# Reading a nanobody interface on a bacterial glycosyltransferase

A phenylalanine in one of the target's strands offers a binder both an aromatic ring to lean on and a backbone to pair with. The target is a bacterial glycosyltransferase family 2 protein, and the binder is a 120-residue nanobody. All structures and binding effects described here are predicted, not measured.

Target sequence: MNSQTVSVIIPCYNAERFLAEAIESALGQSIAATEIIVVDDGSTDQTRAIVARYPQVKYIYQSRQGVSAARNYGLQVSCGEYIVFFRPR

Starting nanobody: DVQLVESGGGLVQPGGSLRLSCAASGDISSFLESGWYRQAPGKQRELVATITRDGTINYADSVKGRFTISRDNAKNTVYLQMNSLRPEDTAVYYCNAEVPIDERRSQLYWGQGTLVTVSS

The two are predicted to dock like this:
């Protein structure tokens, strides 16, 4: 199979206000992501519940370590040839 | 489109030192993060060191105290100083860069790699 694959990684912390919009933006891109990975960096708000509304999105959790650690964790579990990071507002 | 080219690899004895360079075609002062990863034969690529645009540095536990990441914005080059090298540091070393697309998105770019062999 000759395809280019893209992993979109969304690191977040307490992102309940903006995460749905970020996920929907990633889902609507003209080049379809092979996978969308939300990396929850220790949120205490409704972040997890928001991701649960999108069954096609992969959710992974870490205790709070900061955005660089979250990006690296998403990179480690990703399968795509190309990596795009997307930040919620 | 950003290109990254690593150099400085080679054969070195245990306890020796090497300095790796990652020359970028773009302005590295604009990159959100630059990093070094390595891949030993038969293993997954693993993080070695990162430096953010604001200068925050992170190291893998296995290299702390022995490796130092730095950069020279005027030369568009990121460095990895590797001291006290061990046979388990043998790997292909890759640099990468997180380059902004816009205010909310960035793309990760990789170099082609430079081989480091630590052997007596």
């Amino acid at each position: 199979m000759n395809s280019q694959t893209v992993s979109v990684i969304i690191p977040c912390y307490n992102a309940e206000r903006f995460l749905a919009e970020a996920i929907e933006s990633a889902l609507g891109q003209s080049i379809a992501a092979t996978e969308i990975i939300v990396v929850d960096d220790g949120s205490t708000d409704q972040t997890r519940a928001i991701v649960a509304r999108y069954p096609q999105v992969k959710y992974i959790y870490q205790s709070r370590q900061g955005v660089s650690a979250a990006r690296n964790y998403g990179l480690q579990v990703s399968c795509g040839e190309y990596i795009v990071f997307f930040r919620p507002r | 489109d950003v290109q990254l080219v690593e150099s400085g690899g080679g054969l070195v004895q245990p306890g020796g030192s090497l300095r790796l360079s990652c020359a970028a075609s773009g302005d590295i002062s604009s990159f959100l993060e630059s990093g070094w990863y390595r891949q030993a034969p038969g293993k997954q690529r693993e993080l070695v060191a990162t430096i953010t645009r604001d200068g925050t540095i992170n190291y893998a536990d296995s290299v702390k105290g022995r490796f130092t990441i730095s950069r020279d914005n005027a030369k568009n080059t990121v460095y990895l100083q590797m001291n006290s090298l061990r046979p388990e540091d043998t790997a292909v070393y890759y640099c990468n860069a997180e380059v902004p697309i816009d205010e909310r998105r960035s793309q990760l770019y990789w170099g082609q790699g430079t081989l480091v062999t630590v052997s007596s």

Numbering is sequential along each chain and follows no antibody scheme. That phenylalanine is target F85. In the starting design, our initial running best, CDR3 residues R104, S106 and L108 form backbone hydrogen bonds with target R87, F85 and I83, respectively. Binder E33, Y37, L47, E98 and W110 meet a target helix carrying S68, R71, N72 and L75.

## CDR3 along the target strand

With R104→H, predicted binding comes out far weaker than for the running best. Besides its backbone pairing, binder R104 forms a salt bridge with target E21 and lies against F86 and the similarly charged R89. Histidine is shorter and mostly neutral, so it probably cannot replace these interactions. The variant has no reliable pose and is set aside.

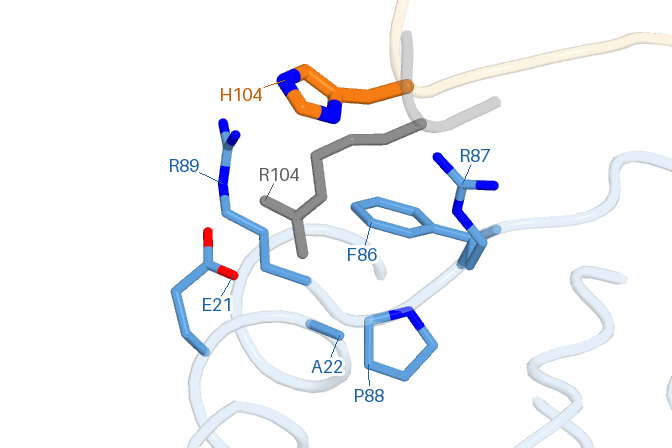
R104→H overlaid on the earlier pose, with the old side chain gray, the new one orange, and target residues including E21, F86, R87 and R89 blue. Only one of the repeated predictions is pictured each time, with dashes for its possible hydrogen bonds; the text counts only contacts that most of the models share.

The next variant modeled is S106→K, and it appears to impair binding severely. Binder S106 pairs with target F85 through its backbone. Lysine could in principle do the same, yet the complex cannot be placed with confidence. A long side chain may simply not fit here, and serine stays.

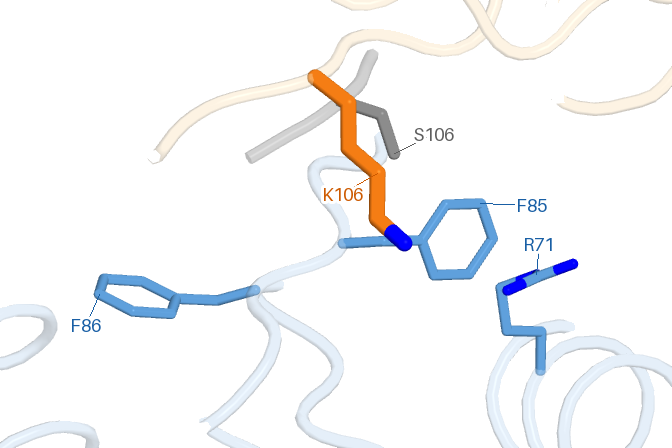
S106→K overlaid on the earlier pose, near target R71, F85 and F86.

For R105→K/S106→V, the predicted outcome is a large loss of affinity. Binder R105 originally rests against target F86, next to the backbone bond from binder S106. Lysine preserves the charge, while valine adds a branch close to the main chain. No dependable pose emerges, and neither substitution can be blamed alone. Both are dropped.

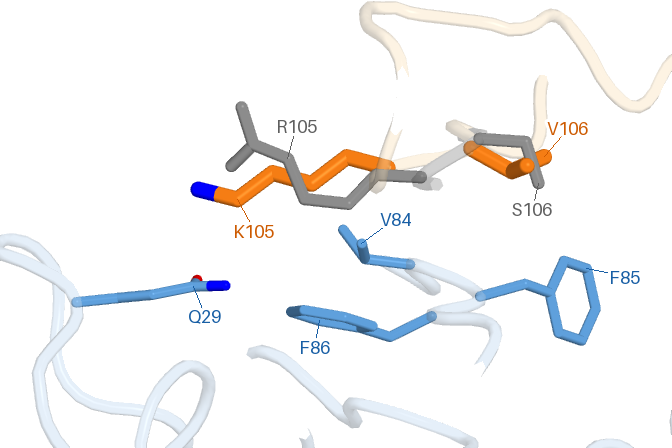
R105→K/S106→V overlaid on the earlier pose, beside target Q29, V84, F85 and F86.

Computed affinity for R104→M/S106→D is compromised. Binder M104 keeps the backbone bond to target R87 but loses the E21 salt bridge and the packing against F86 and R89. Binder D106 still pairs with target F85 and now leans on it too. Elsewhere, binder D102 and R105 gain backbone hydrogen bonds to target R87, while binder E98 loses its packing against R71. The additions apparently do not cover the losses, and the running best stands.

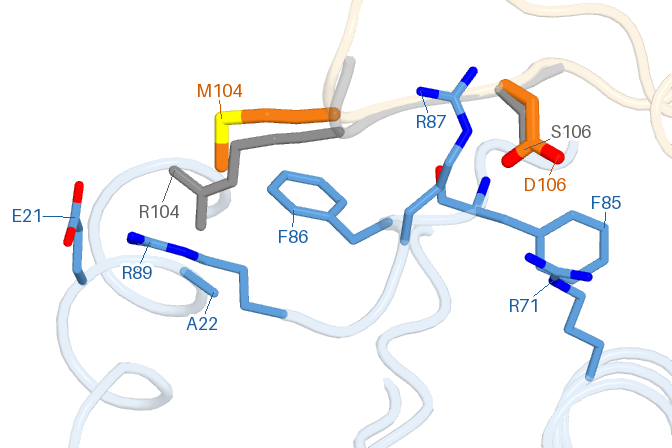
R104→M/S106→D among target E21, R71, F85, F86, R87 and R89.

In terms of predicted binding, R104→Y/S106→D is a long step backward from the running best. The contacts with target E21 and the strand give way to an uncertain pose, and the pair is discarded. It differs from the preceding variant only at binder position 104, so alongside D106 a bulky ring seems less tolerable than flexible methionine.

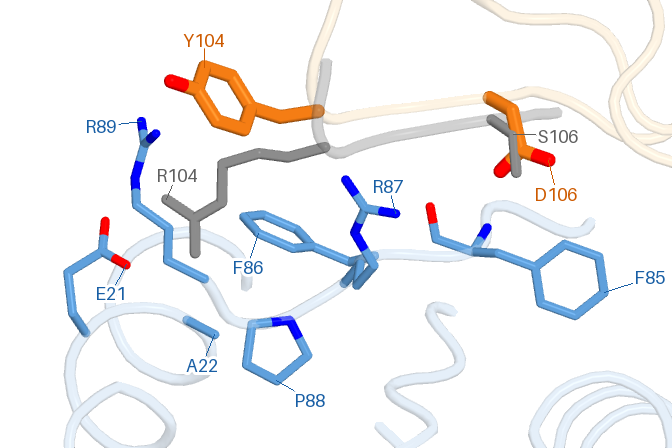
R104→Y/S106→D overlaid on the earlier pose, near target E21, F85, F86, R87 and R89.

Modeled affinity following R104→D turns out much lower. A short, negative side chain replaces the partner of target E21, which could turn attraction into repulsion. Without a trustworthy pose, that remains an inference. The starting design is still the running best.

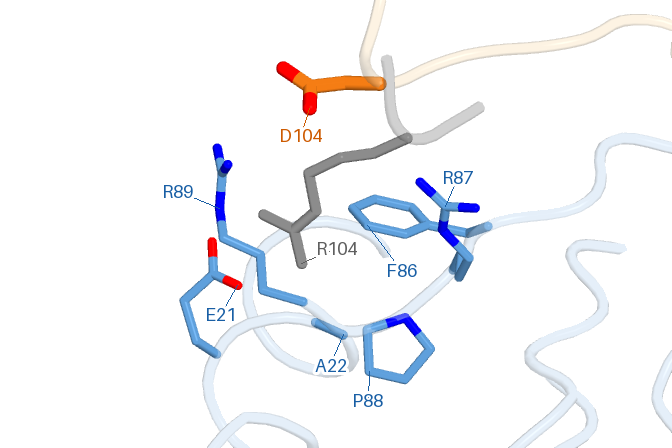
R104→D overlaid on the earlier pose, near target E21, F86, R87 and R89.

With R104→Q/R105→F, predicted binding comes out stronger than for the running best. Binder Q104 gives up the salt bridge but retains contact with target F86 and the backbone bond to R87. Where binder R105 touches only F86, F105 settles among target V8, S25, A26, I31, V84 and F86.

Covering this largely nonpolar patch plausibly outweighs the losses, which include the hydrogen bonds from binder E33 and Y37 to the target helix. The substitutions arrive together, so this variant cannot divide the credit. Both are carried forward.

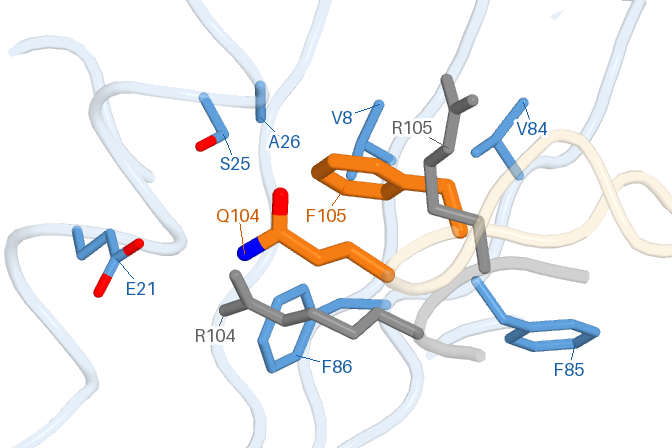
R104→Q/R105→F with target V8, E21, S25, A26, V84 and F86.

## CDR1 and CDR3 around target R87

Modeling L32→P suggests that it leaves binding essentially unaffected. Binder L32, in CDR1, rests against target R87 in the running best, whereas proline makes no lasting contact. Meanwhile, binder E33 and Y37 recover their hydrogen bonds to target S68 and N72, and E33 gains a salt bridge to R71. These changes may cancel, and leucine stays.

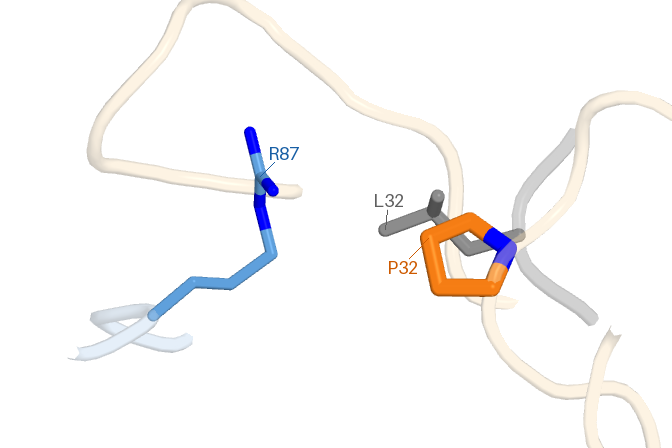
L32→P beside target R87.

For S106→M, the prediction is a steep loss of affinity. Binder S106 now touches target R87 as well as pairing with F85, and with methionine no convincing pose remains. Since neutral methionine and charged lysine both fare badly, size is a likelier cause than charge. Serine is retained.

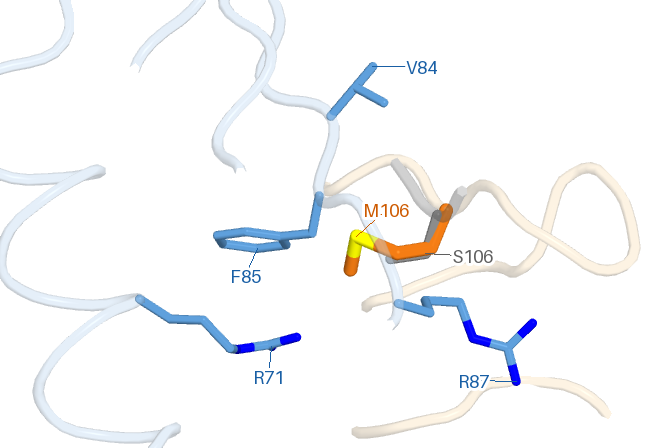
S106→M overlaid on the earlier pose, among target R71, V84, F85 and R87.

Expected affinity for L32→E is greatly improved. Leucine offers target R87 only a nonpolar surface, while glutamate forms a salt bridge with it. Neighboring binder E33 also gains a hydrogen bond and packing with target S68, and a salt bridge to R71. The proline variant gains similar E33 contacts without net benefit, which points to the charge pair with R87 as the main cause. E32 joins the running best.

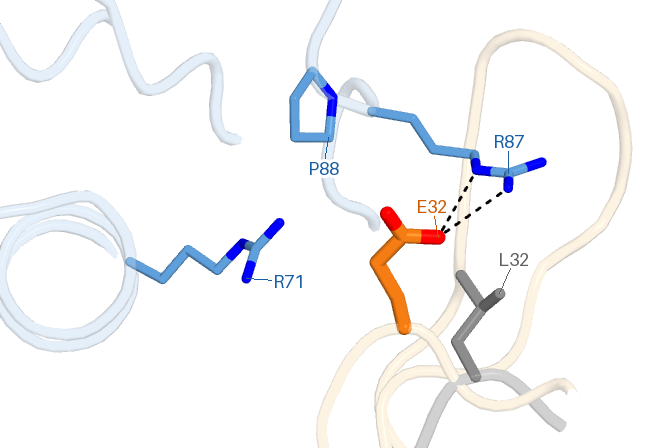
L32→E with target R71, R87 and P88.

## The helix face and the nonpolar patch

In terms of computed binding, E33→D/F105→M is a major step backward. Binder D33 preserves the hydrogen bond to target S68 and the salt bridge to R71, but no longer packs against S68. Binder M105 touches target Q29, V84 and F86, leaving V8, S25, A26 and I31 behind. Keeping charge and nonpolar character apparently does not make up for altered shape, though either substitution could be responsible. Neither is kept.

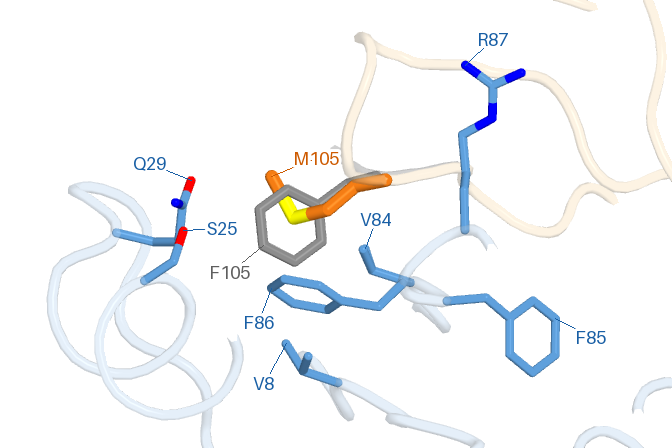
F105→M with target V8, S25, Q29, V84 and F86.

Predicted affinity following E98→Q turns out higher. Binder Q98 stays against target F85 but gives up the packing and salt bridge with R71, while binder N58 comes into contact with target S68. These contacts do not readily explain the gain. Perhaps, with binder E33 already pairing with R71, a neutral amide costs less to bury than another carboxylate. Q98 is carried forward.

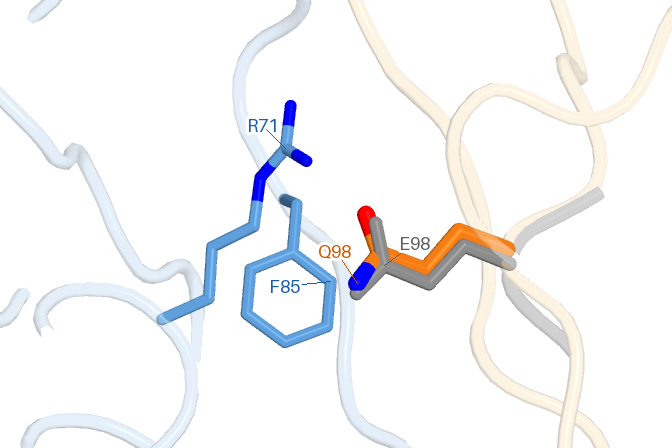
E98→Q beside target R71 and F85.

With F105→R, modeled binding comes out far weaker than for the running best. The restored arginine hydrogen-bonds to target Q29 and touches V84 and F86, but abandons the rest of the patch. Binder E32 gains a salt bridge to target R71, while binder E33 and T50 lose contacts with S68. This reversal isolates position 105 and supports the idea that the ring's nonpolar fit matters. F105 stays.

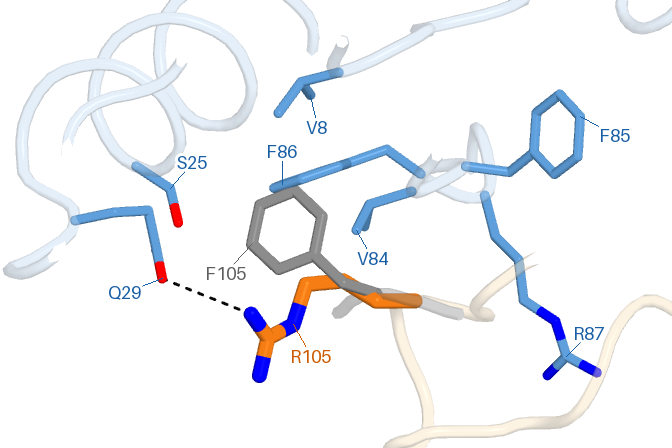
F105→R with target V8, S25, Q29, V84 and F86.

When Q98→P is modeled, it appears to impair binding. Proline touches target F85 just as glutamine does, but binder E32 loses its packing against target R87, and binder T50 lets go of S68. Proline's constrained backbone may shift the base of CDR3 and alter how the nanobody sits. Glutamine is retained.

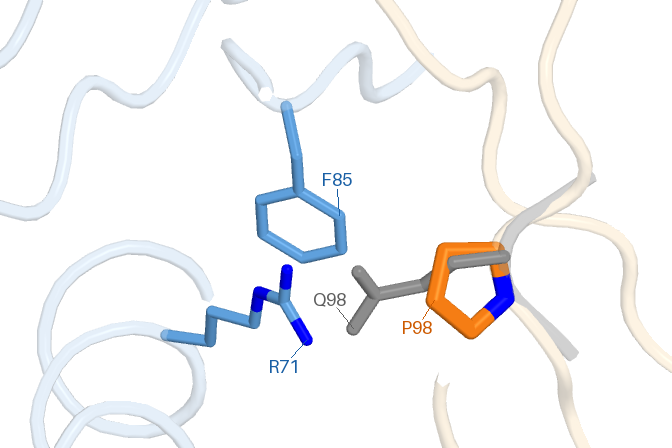
Q98→P beside target R71 and F85.

## CDR3 beside the target's terminal loop

For E103→I, the predicted outcome is no appreciable change in affinity. Either side chain only grazes target R87, so removing the charge probably costs little. Binder N58 loses its contact with target S68, and the running best is unchanged.

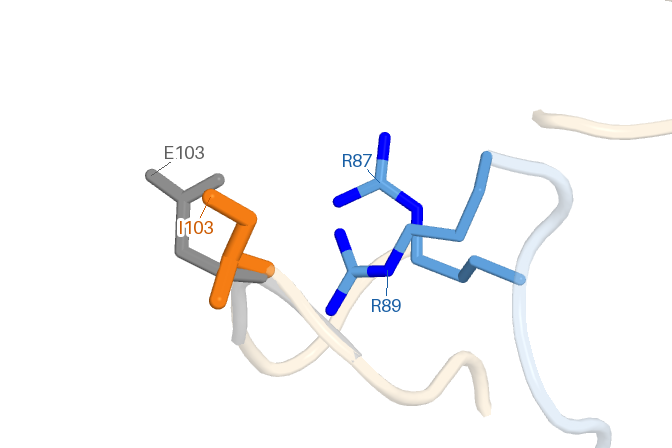
E103→I near target R87 and R89.

Computed affinity for Q104→T is essentially unaltered. In the running best, binder Q104 hydrogen-bonds to target S25. Threonine loses that bond but preserves the packing against F86 and the backbone pairing with R87, suggesting that the S25 bond is dispensable here. Q104 stays.

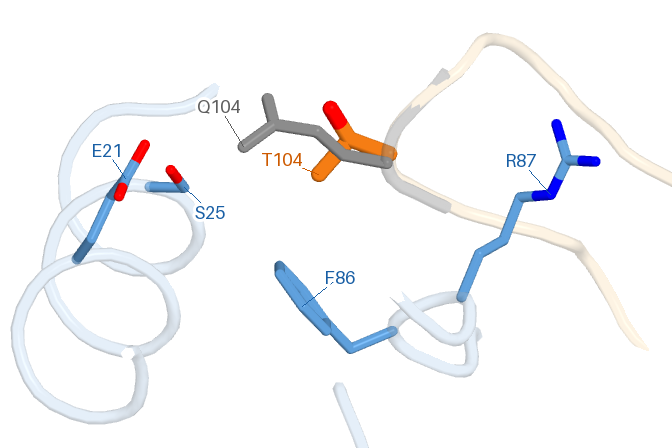
Q104→T with target E21, S25, F86 and R87.

In terms of predicted binding, E103→L is neither a gain nor a loss. Leucine, like glutamate, makes only glancing contact with target R87. As with isoleucine, the nonpolar side chain seems to find little to cover, and it is not adopted.

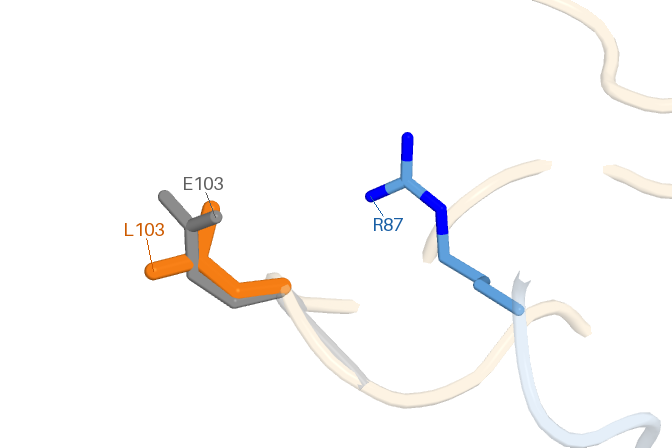
E103→L near target R87.

## What the target asks of a binder

The best design overall carries L32→E/E98→Q/R104→Q/R105→F. It is predicted to bind far better than the starting nanobody, with a confidently modeled interface.

Its sequence: DVQLVESGGGLVQPGGSLRLSCAASGDISSFEESGWYRQAPGKQRELVATITRDGTINYADSVKGRFTISRDNAKNTVYLQMNSLRPEDTAVYYCNAQVPIDEQFSQLYWGQGTLVTVSS

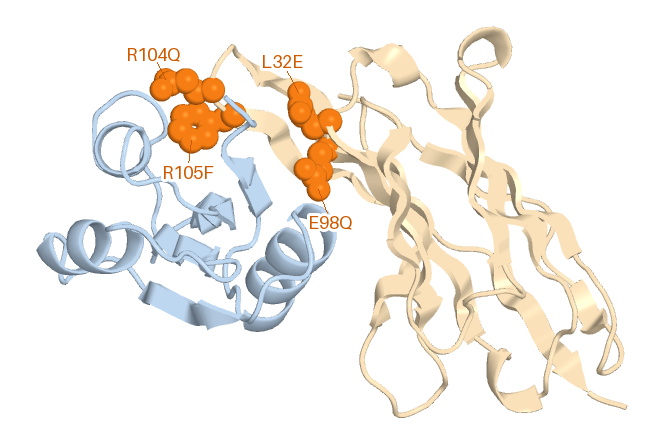
The whole complex, with the target pale blue, the binder pale orange, and the side chains that differ from the start as orange spheres.

The predictions favor a CDR3 whose backbone pairs with target R87, F85 and I83 through binder positions 104, 106 and 108. On that scaffold they favor phenylalanine at 105 for the patch around target V8, I31 and F86, a small serine at 106, and neutral glutamine at 98 against target F85. In CDR1, they favor glutamate at 32 opposite target R87. Binder E33 engages target S68 and R71, while binder Y37, L47, T50, L108 and W110 also contact the helix, though these are never varied.

With F105 present, binder position 104 accepts glutamine or threonine, and 103 tolerates acidic or aliphatic side chains. The predictions argue against long side chains at 106, arginine at 105, proline at 98 and, at least in the starting background, histidine or aspartate at 104. Aspartate at 33, methionine at 105, methionine or tyrosine at 104, and valine or aspartate at 106 also deserve caution, although each appears only in a paired substitution.